An arginine stands out in the targeted patch of the bacterial ribonuclease VapC, because most of its neighbors there are greasy: isoleucine, leucine, valine, phenylalanine and proline. A few acidic residues sit close by. VapC proteins are the toxin halves of bacterial toxin–antitoxin pairs. The binder is a nanobody that covers this patch mainly with its first two CDRs, while CDR3 rests on a neighboring loop. Every structure and every binding effect described here is computed, not measured.

Target, ribonuclease VapC: MIVLDTSVISEIFRPSPEPRVVEWLVSLTGDVAITSIALAELLAGVRRLPDGRRKDELAQRIGEAIAPYRGSRSVLAFDDDAAERYAEVLVSREAAGAPVGTAEAQIAAICLAHGATCATRNVKDFQHTGVELVDPWKGDA

Starting nanobody: QVQLVESGGGLVQAGGSLRLSCAASGSILGFFSMGWYRQAPGKQRELVAAILMAVVRYYADSVKGRFTLSRDNAKNTVYLQMNSLKPEDTAVYYCNVKSPRSYWGQGTQVTVSS

Predicted structure:
Amino acid sequence: MIVLDTSVISEIFRPSPEPRVVEWLVSLTGDVAITSIALAELLAGVRRLPDGRRKDELAQRIGEAIAPYRGSRSVLAFDDDAAERYAEVLVSREAAGAPVGTAEAQIAAICLAHGATCATRNVKDFQHTGVELVDPWKGDA
Amino acid sequence: QVQLVESGGGLVQAGGSLRLSCAASGSILGFFSMGWYRQAPGKQRELVAAILMAVVRYYADSVKGRFTLSRDNAKNTVYLQMNSLKPEDTAVYYCNVKSPRSYWGQGTQVTVSS
């Protein structure tokens, strides 16, 4: 299972997405999921846009792209299993001298609870969490 | 659960055209990716064309400019228009959908005679 973080999902909606990222995403053959945290960040980002055609068009495109995830329950929740992983993540990052942000810790915890790999551009934000990571922009990990 | 049915394969002479269809039996609203793979005899399955999150179209270099991928959301159907066909396009063509699980069709044979 691959979990896409907000940085990866947001790339798809750019006017000219990075070709390497698009090719990597298309090559995926396993289950793909997002977290409720990444969904919240996407929805909040759209709501912050000025009212107008750009906001309406982006809201529609994001809604269409996310709908199957909602219908198939591939929006992964921060539940009690994730809460246990979250505590481990916080302590591990503190011990490494690299405190983690709340959103990143929650995403990492959800990934750990599902045994999922996290696809992100922000690999440094997830180091020492125990999550397996892939950076679609770098190609060679 | 999603089931995929491919159609539109067949025998065509080099330079000819075919249109493949992939109809989904379940809802595929907002699929992650939908596309076509092909497998020639004795070769591995390869990606031909895909739509990613309803927004971005990808084509393999070997088919760019000849193949066009399109979508009809009302019919839950994806089409692959294949023009200027070559004998090397001969393969079984498979529809694939990731929504969010990976689903495969049974395949449709395309044969291009020289």
């Amino acid at each position: 299972m691959i979990v896409l973080d907000t940085s990866v999902i947001s790339e798809i909606f750019r006017p000219s997405p990075e070709p390497r990222v698009v090719e990597w995403l298309v090559s995926l053959t396993g289950d793909v999921a997002i977290t409720s945290i990444a969904l919240a960040e996407l929805l909040a980002g759209v709501r912050r846009l000025p009212d107008g055609r750009r906001k309406d068009e982006l809201a529609q495109r994001i809604g269409e792209a996310i709908a199957p995830y909602r219908g198939s329950r591939s929006v992964l929740a921060f539940d009690d299993d994730a809460a246990e992983r979250y505590a481990e993540v916080l302590v591990s990052r503190e011990a490494a001298g690299a405190p983690v942000g709340t959103a990143e810790a929650q995403i990492a915890a959800i990934c750990l609870a599902h045994g999922a790999t996290c696809a992100t551009r922000n690999v440094k934000d997830f180091q020492h969490t125990g999550v397996e990571l892939v950076d679609p922009w770098k190609g060679d990990a | 659960q999603v089931q995929l049915v491919e159609s539109g394969g067949g025998l065509v002479q080099a330079g000819g055209s075919l249109r493949l269809s992939c109809a989904a039996s379940g809802s595929i609203l907002g699929f992650f990716s939908m596309g076509w793979y092909r497998q020639a005899p004795g070769k591995q399955r390869e990606l031909v064309a895909a739509i990613l999150m309803a927004v971005v179209r990808y084509y393999a270099d070997s088919v760019k400019g000849r193949f066009t991928l399109s979508r009809d959301n009302a019919k839950n159907t994806v089409y692959l228009q294949m023009n200027s066909l070559k004998p090397e396009d001969t393969a079984v063509y498979y529809c694939n959908v990731k929504s969010p699980r990976s689903y495969w069709g049974q395949g449709t044979q395309v044969t291009v005679s020289s």

Numbering runs sequentially along each chain, not by an antibody scheme. The arginine is R61 of the target, and V55 of the binder lies against it. Around it, the binder's F32 (CDR1) meets L25 and V32, L52 (CDR2) covers V22, L25 and V26, M53 sits on I12 and A65, V56 on I12, and Y58 beside E23. The framework residue L47 touches V26, and K98 (CDR3) lies over L28. This nanobody is the first template.

The G30F/F32V/Y58N mutant is predicted to destabilize the complex strongly. In the template, F32 sits against L25 and V32 of the target, Y58 against E23, and G30 only grazes P68. The mutant's modelled placement is too uncertain for its new contacts to be read. Valine's smaller side chain may fill the space at position 32 poorly, but the three replacements are not separated.

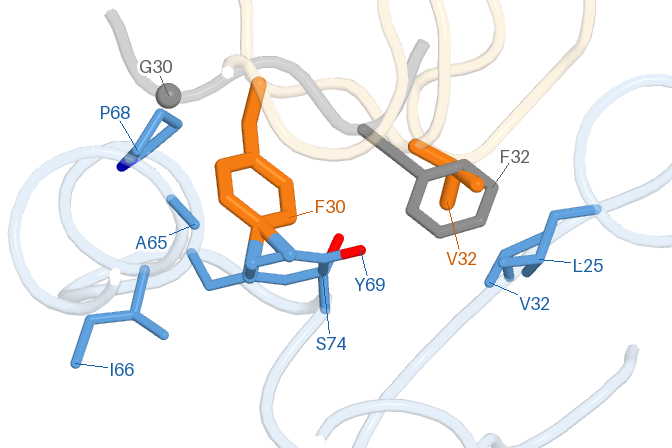
G30F and F32V in CDR1 near target residues L25, V32, P68 and Y69, with the old side chains in gray, the new ones in orange and the target in blue. These views use one predicted model apiece and draw its polar contacts as dashes; the text follows the consensus of the predictions, so the two can differ.

The F31D/L52P mutant also ranks far lower than the template. F31 has no lasting contact with the target, whereas L52 covers V22, L25 and V26. Proline is smaller than leucine and constrains the backbone, so it may well disturb this part of CDR2. No reliable pose shows what replaces the lost contacts, and a share of the harm could come from F31D.

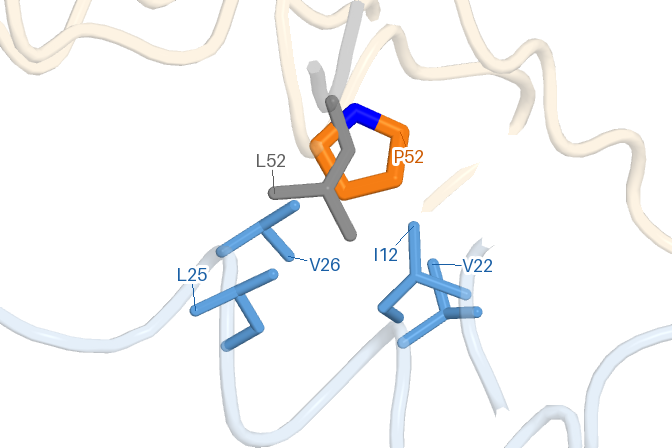
L52P in CDR2 beside target residues I12, V22, L25 and V26.

The F32M/M53E mutant is predicted to bind worse. Both positions face greasy surface in the template: F32 meets L25 and V32, and M53 meets I12 and A65. Glutamate brings a negative charge to that second site, which is a likely penalty. The mutant's pose is uncertain, and F32M may contribute as well.

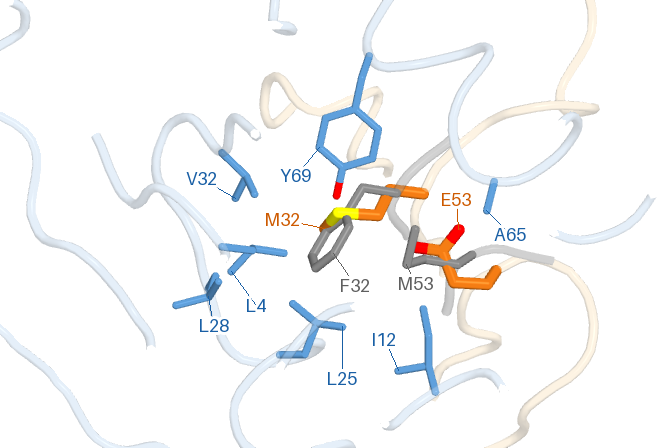
F32M and M53E near target residues L25, V32, I12 and A65.

For the L29F/G30R/V56I mutant, the predicted effect is neutral, and the template stays. I56 keeps the contact with I12 and adds F13. R30 gains a hydrogen bond to S74 of the target, while F29 gives up the light touch on P68 that L29 had. These small gains and losses may simply offset one another.

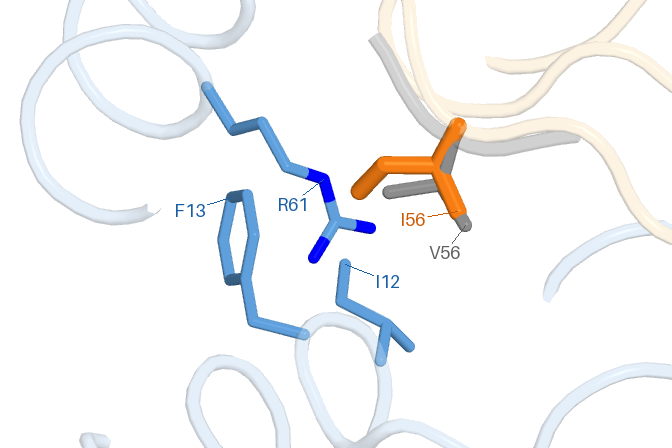
V56I near target residues I12, F13 and R61, with the old binder laid onto the new pose.

The L29A/F32V/A54D mutant is predicted to be harmful. F32 is the main contact among the three, again against L25 and V32; L29 brushes P68, and A54 brushes E64. Aspartate at position 54 would put a negative charge near the acidic E64, a plausible source of repulsion. With no trustworthy pose and three replacements at once, the blame cannot be divided.

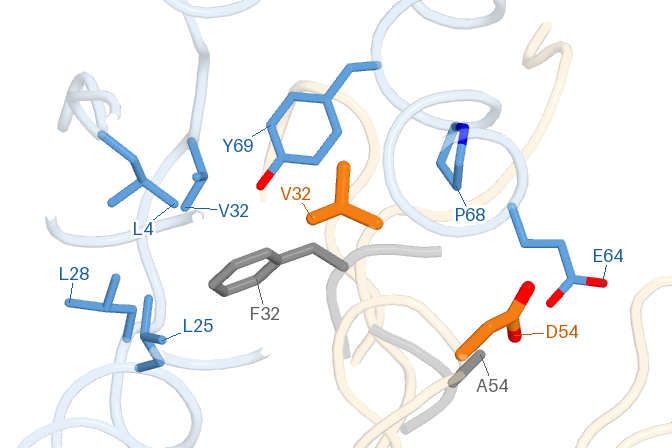
F32V and A54D near target residues L25, V32, E64 and P68.

The L52V/K98H mutant is predicted to be harmless, ranking level with the template, which is kept. V52 retains L25 but loses V22 and V26. In CDR3, K98 lies over L28; H98 stays there, reaches T29 and hydrogen-bonds through its side chain to the backbone of L28 and G30. The polar gain perhaps makes up for the smaller greasy contact.

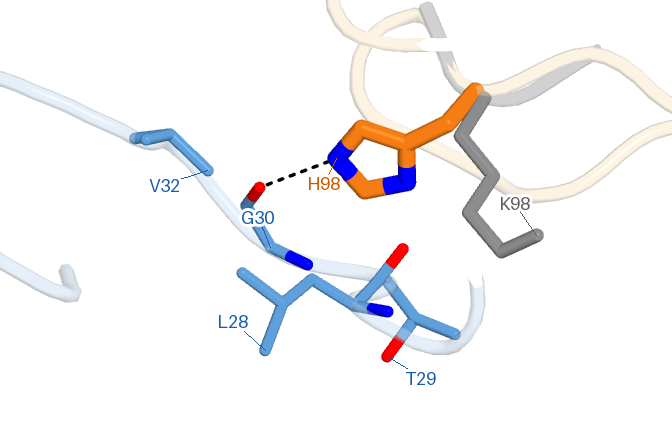
K98H near target residues L28, T29, G30 and V32, with the old binder laid onto the new pose.

The M53E/S99D mutant is predicted to destabilize the complex strongly. M53 rests on I12 and A65 in the template, while S99 in CDR3 makes no lasting contact. The likelier problem is the charge that glutamate brings to a greasy site, though the uncertain pose leaves this unproven and S99D is not tested apart.

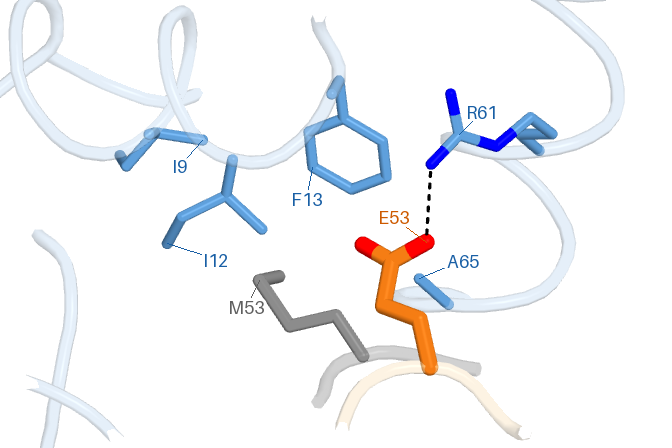
M53E near target residues I12, F13, R61 and A65.

The V56L/P100G mutant ranks higher than the template and replaces it, so L56 and G100 are carried forward. V56 touches only I12, whereas L56 also covers P17 and V22. Position 100, in CDR3, stays at the edge of the loop around G30 and D31. The wider greasy contact of leucine probably helps, but P100G could share the credit.

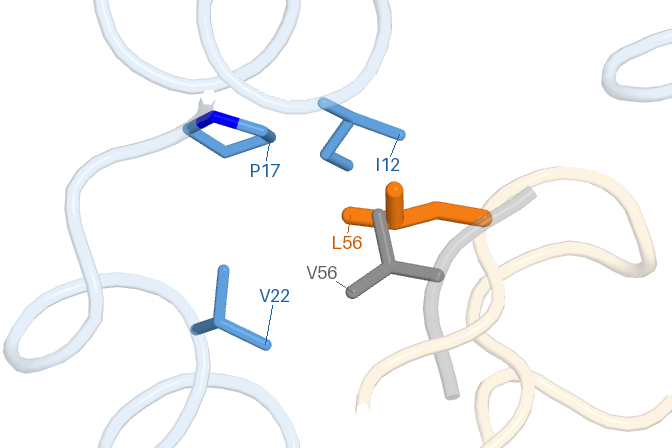
V56L near target residues I12, P17 and V22.

The F31M/L52V mutant is predicted to bind better, and M31 and V52 join the template. The direct contacts do not obviously explain this: F31 loses a backbone hydrogen bond to Y69, and V52 only skims L25 and V26, which L52 had covered. Elsewhere, V55 gains a backbone hydrogen bond to R61, and R101 pairs backbone to backbone with T29. Those gains may outweigh the losses.

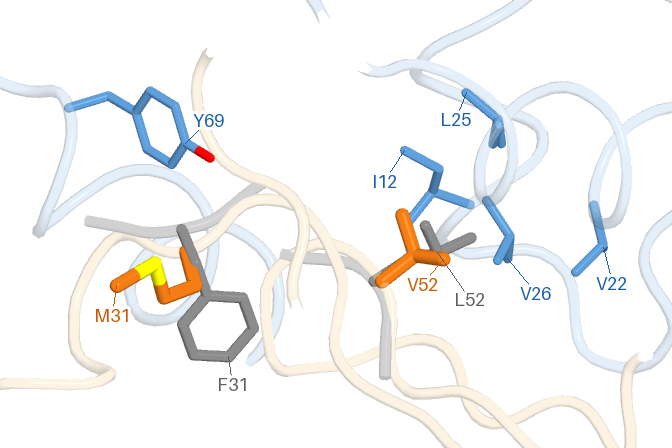
F31M and L52V near target residues Y69, L25 and V26.

The F32Y/S33Y mutant is predicted to be very harmful. F32 lies on L25, L28 and V32 in the template. Y32 keeps V32, adds Y69 and hydrogen-bonds through its side chain to the backbone of G30, but leaves the two leucines. Y33 touches V26 as lightly as S33 did. The whole pose shifts, and V55 loses R61 while A50 loses V26. Tyrosine's added polarity and bulk may fit this crowded, greasy area badly.

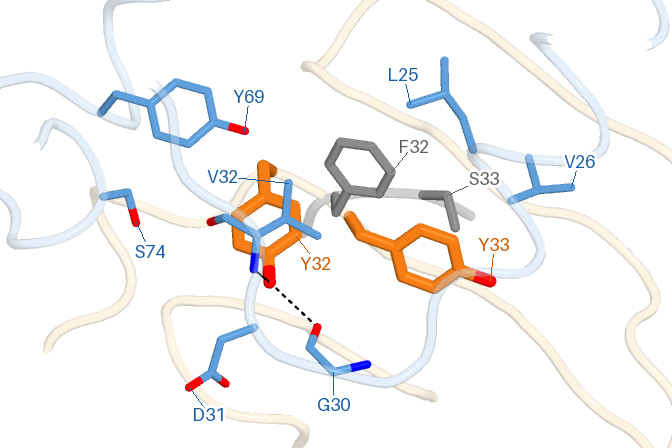
F32Y and S33Y near target residues L25, V26, G30, V32 and Y69.

For the G30N/M31A/S99D mutant, the predicted effect is positive, and N30, A31 and D99 enter the template. N30 now lies against P68, which G30 merely grazed. Neither position 31 nor position 99 has a lasting target contact before or after. The larger side chain at position 30 is the visible gain, but the other two replacements may matter too.

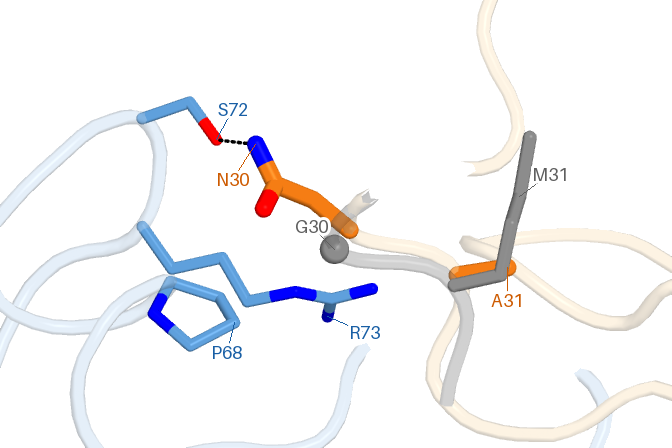
G30N and M31A near target residues P68, S72 and R73.

The F32E/D99N mutant ranks far lower. F32 is packed among L4, L25, L28 and V32 in the template, and E32 keeps only a faint touch on V32. Position 99 contacts nothing steadily in either form. CDR3 also loosens, as R101 and S102 both lose T29. A charged side chain is probably a poor substitute for an aromatic one among these greasy residues.

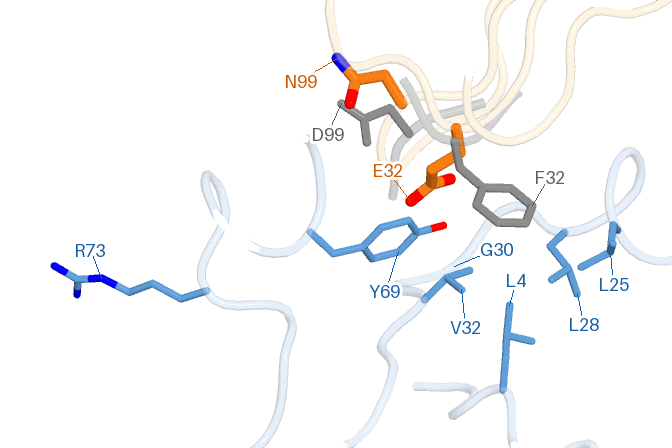
F32E and D99N near target residues L4, L25, L28 and V32.

The A50V/V52Y/S102N mutant is predicted to destabilize the complex strongly, even though Y52 gains firm contact with I12, V22, L25 and V26. V50 stays on V26, as A50 did, but N102 loses T29. Nearby, F32 leaves L28, L47 leaves V26, and V55 leaves F13, while L56 gains F13. The larger tyrosine may be displacing its neighbors, though the three changes are not separated.

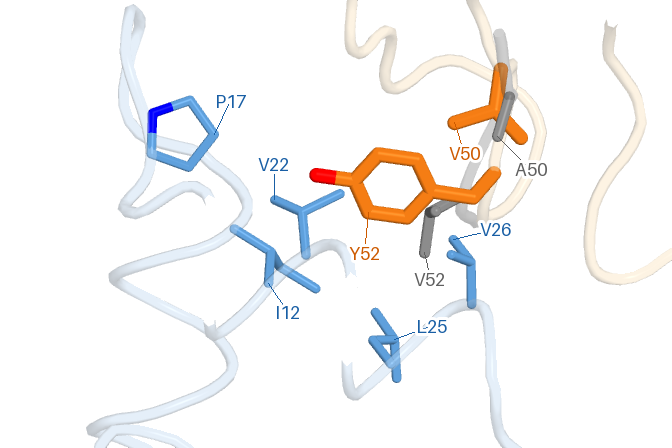
A50V and V52Y near target residues I12, V22, L25 and V26.

The A50I/G100H mutant is predicted to bind worse. I50 keeps V26, and H100 reaches R73 and S74, where G100 only skimmed T29, G30 and D31. Y58 also gains V26. Against that, F32 loses L25, V55 loses R61 and L56 loses I12. Added bulk at one or both positions may cost more in the core than it earns at the edge.

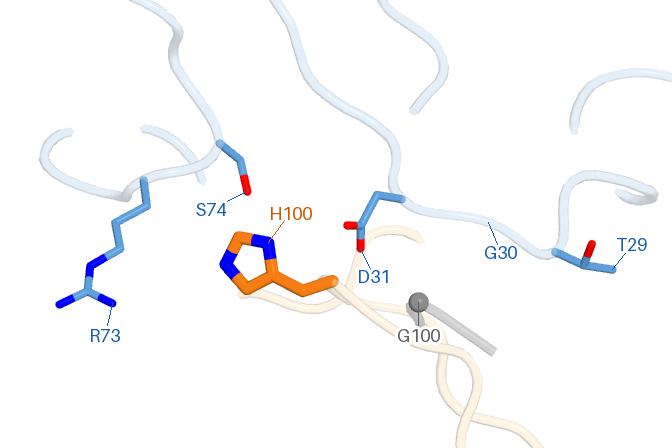
G100H near target residues T29, D31, R73 and S74.

The V55I/L56V mutant is predicted to be harmful. V55 spans F13, R61, E64 and A65 in the template, but I55 keeps only F13 and A65. V56 holds I12 and V22 and gives up P17. V52 gains V26, which does not compensate. Valine's shorter reach at position 56 is one plausible reason, with the change at position 55 another.

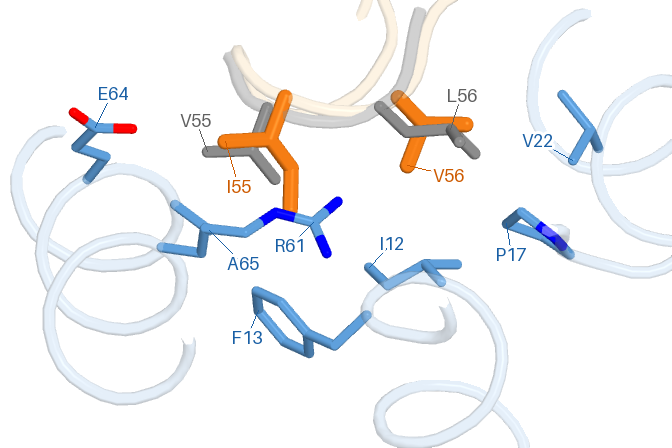
V55I and L56V near target residues F13, P17, V22, R61 and E64.

The N30D/F32V mutant is predicted to bind much worse. D30 slips to a light touch on P68, and V32 barely reaches L25 and Y69, where F32 had filled the space among L4, L25, L28 and V32. S33 gains contact with V26, including a side-chain hydrogen bond to its backbone, but R101 and S102 lose T29. The smaller valine probably leaves greasy surface uncovered.

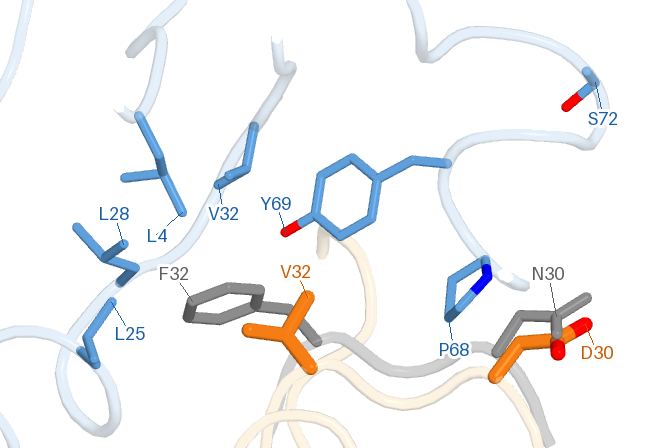
N30D and F32V near target residues L4, L25, L28, V32 and P68.

The K98Y/G100D mutant ranks far lower than the template. K98 lies along V26, S27 and T29 and hydrogen-bonds through its side chain to the backbone of V26. Y98 moves to L28, T29, G30 and V32, with a side-chain hydrogen bond to the backbone of G30. D100 only skims D31 and R73, and R101 and S102 lose T29. Aspartate's charge near the acidic D31 may add to the harm.

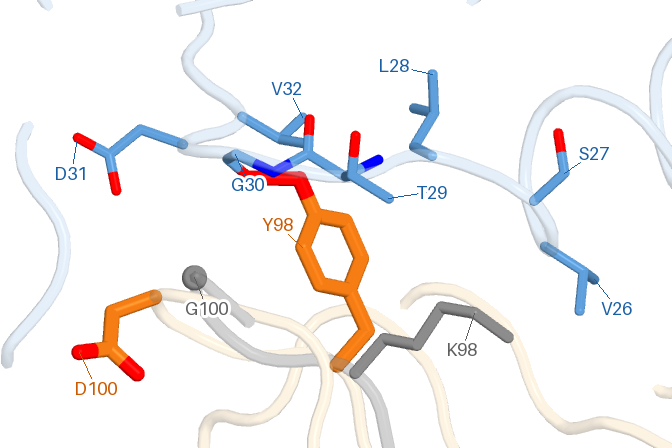
K98Y and G100D near target residues V26, L28, G30 and D31.

The S33T/A54K mutant is predicted to stabilize the complex further, and T33 and K54 are carried forward. T33 settles on V26, which S33 only brushed. K54 lies against E64 and P68, where A54 barely reached E64. Lysine's positive charge probably suits the acidic E64, while threonine offers slightly more greasy surface; their shares cannot be told apart.

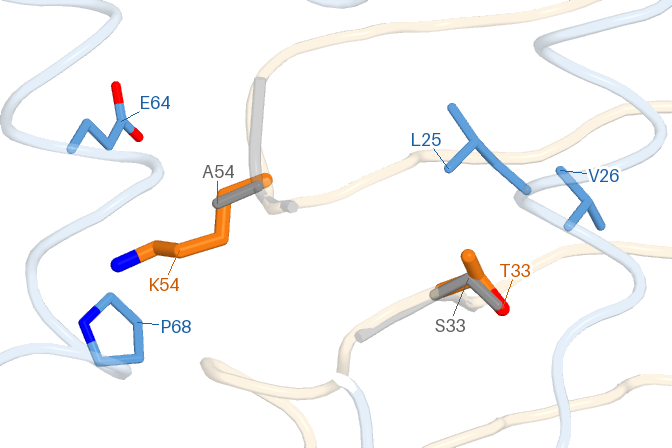
S33T and A54K near target residues V26, E64 and P68.

This last mutant is the best design overall. It is predicted to bind far better than the starting nanobody, with a confidently modelled interface.

Final nanobody: QVQLVESGGGLVQAGGSLRLSCAASGSILNAFTMGWYRQAPGKQRELVAAIVMKVLRYYADSVKGRFTLSRDNAKNTVYLQMNSLKPEDTAVYYCNVKDGRSYWGQGTQVTVSS

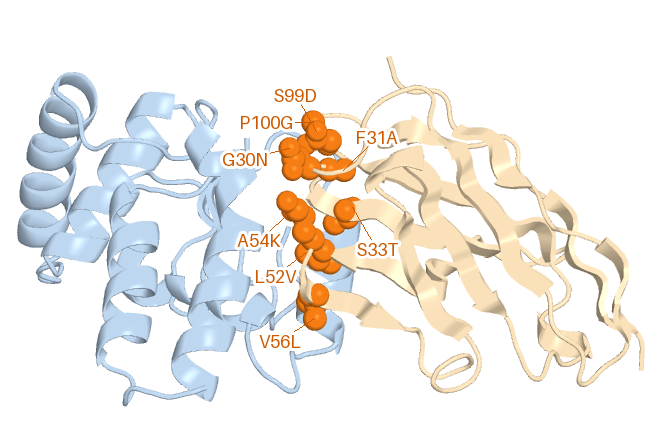
The whole final complex, with the target in pale blue, the binder in pale orange and the side chains that differ from the start as orange spheres.

What the predictions favor for this target is a greasy core with a few well-placed polar contacts at its rim. Position 32 wants phenylalanine among L25, L28 and V32: valine, methionine, tyrosine and glutamate all appear only in mutants that rank lower, though always with other replacements. Position 53 favors methionine on I12, A65 and Y69, and glutamate there is best avoided. Leucine looks best at position 56, across I12, P17 and V22, and valine at position 55 beside F13 and R61.

Position 52 accepts valine, whereas proline and tyrosine occur only in strongly harmful combinations. Small residues seem to suit its surroundings: alanine at position 50, and threonine rather than tyrosine at position 33, both against V26. At the rim, lysine at position 54 matches E64, where aspartate is a doubtful choice, and asparagine at position 30 sits well on P68.

In CDR3, K98 holds V26, and R101 and S102 hold T29. Histidine at position 98 is tolerated in an early template, but tyrosine appears only in a harmful pair. Glycine at position 100 is the safer choice over histidine or aspartate. Most of these replacements are tested in company, so each preference is a modelled tendency, best checked one change at a time.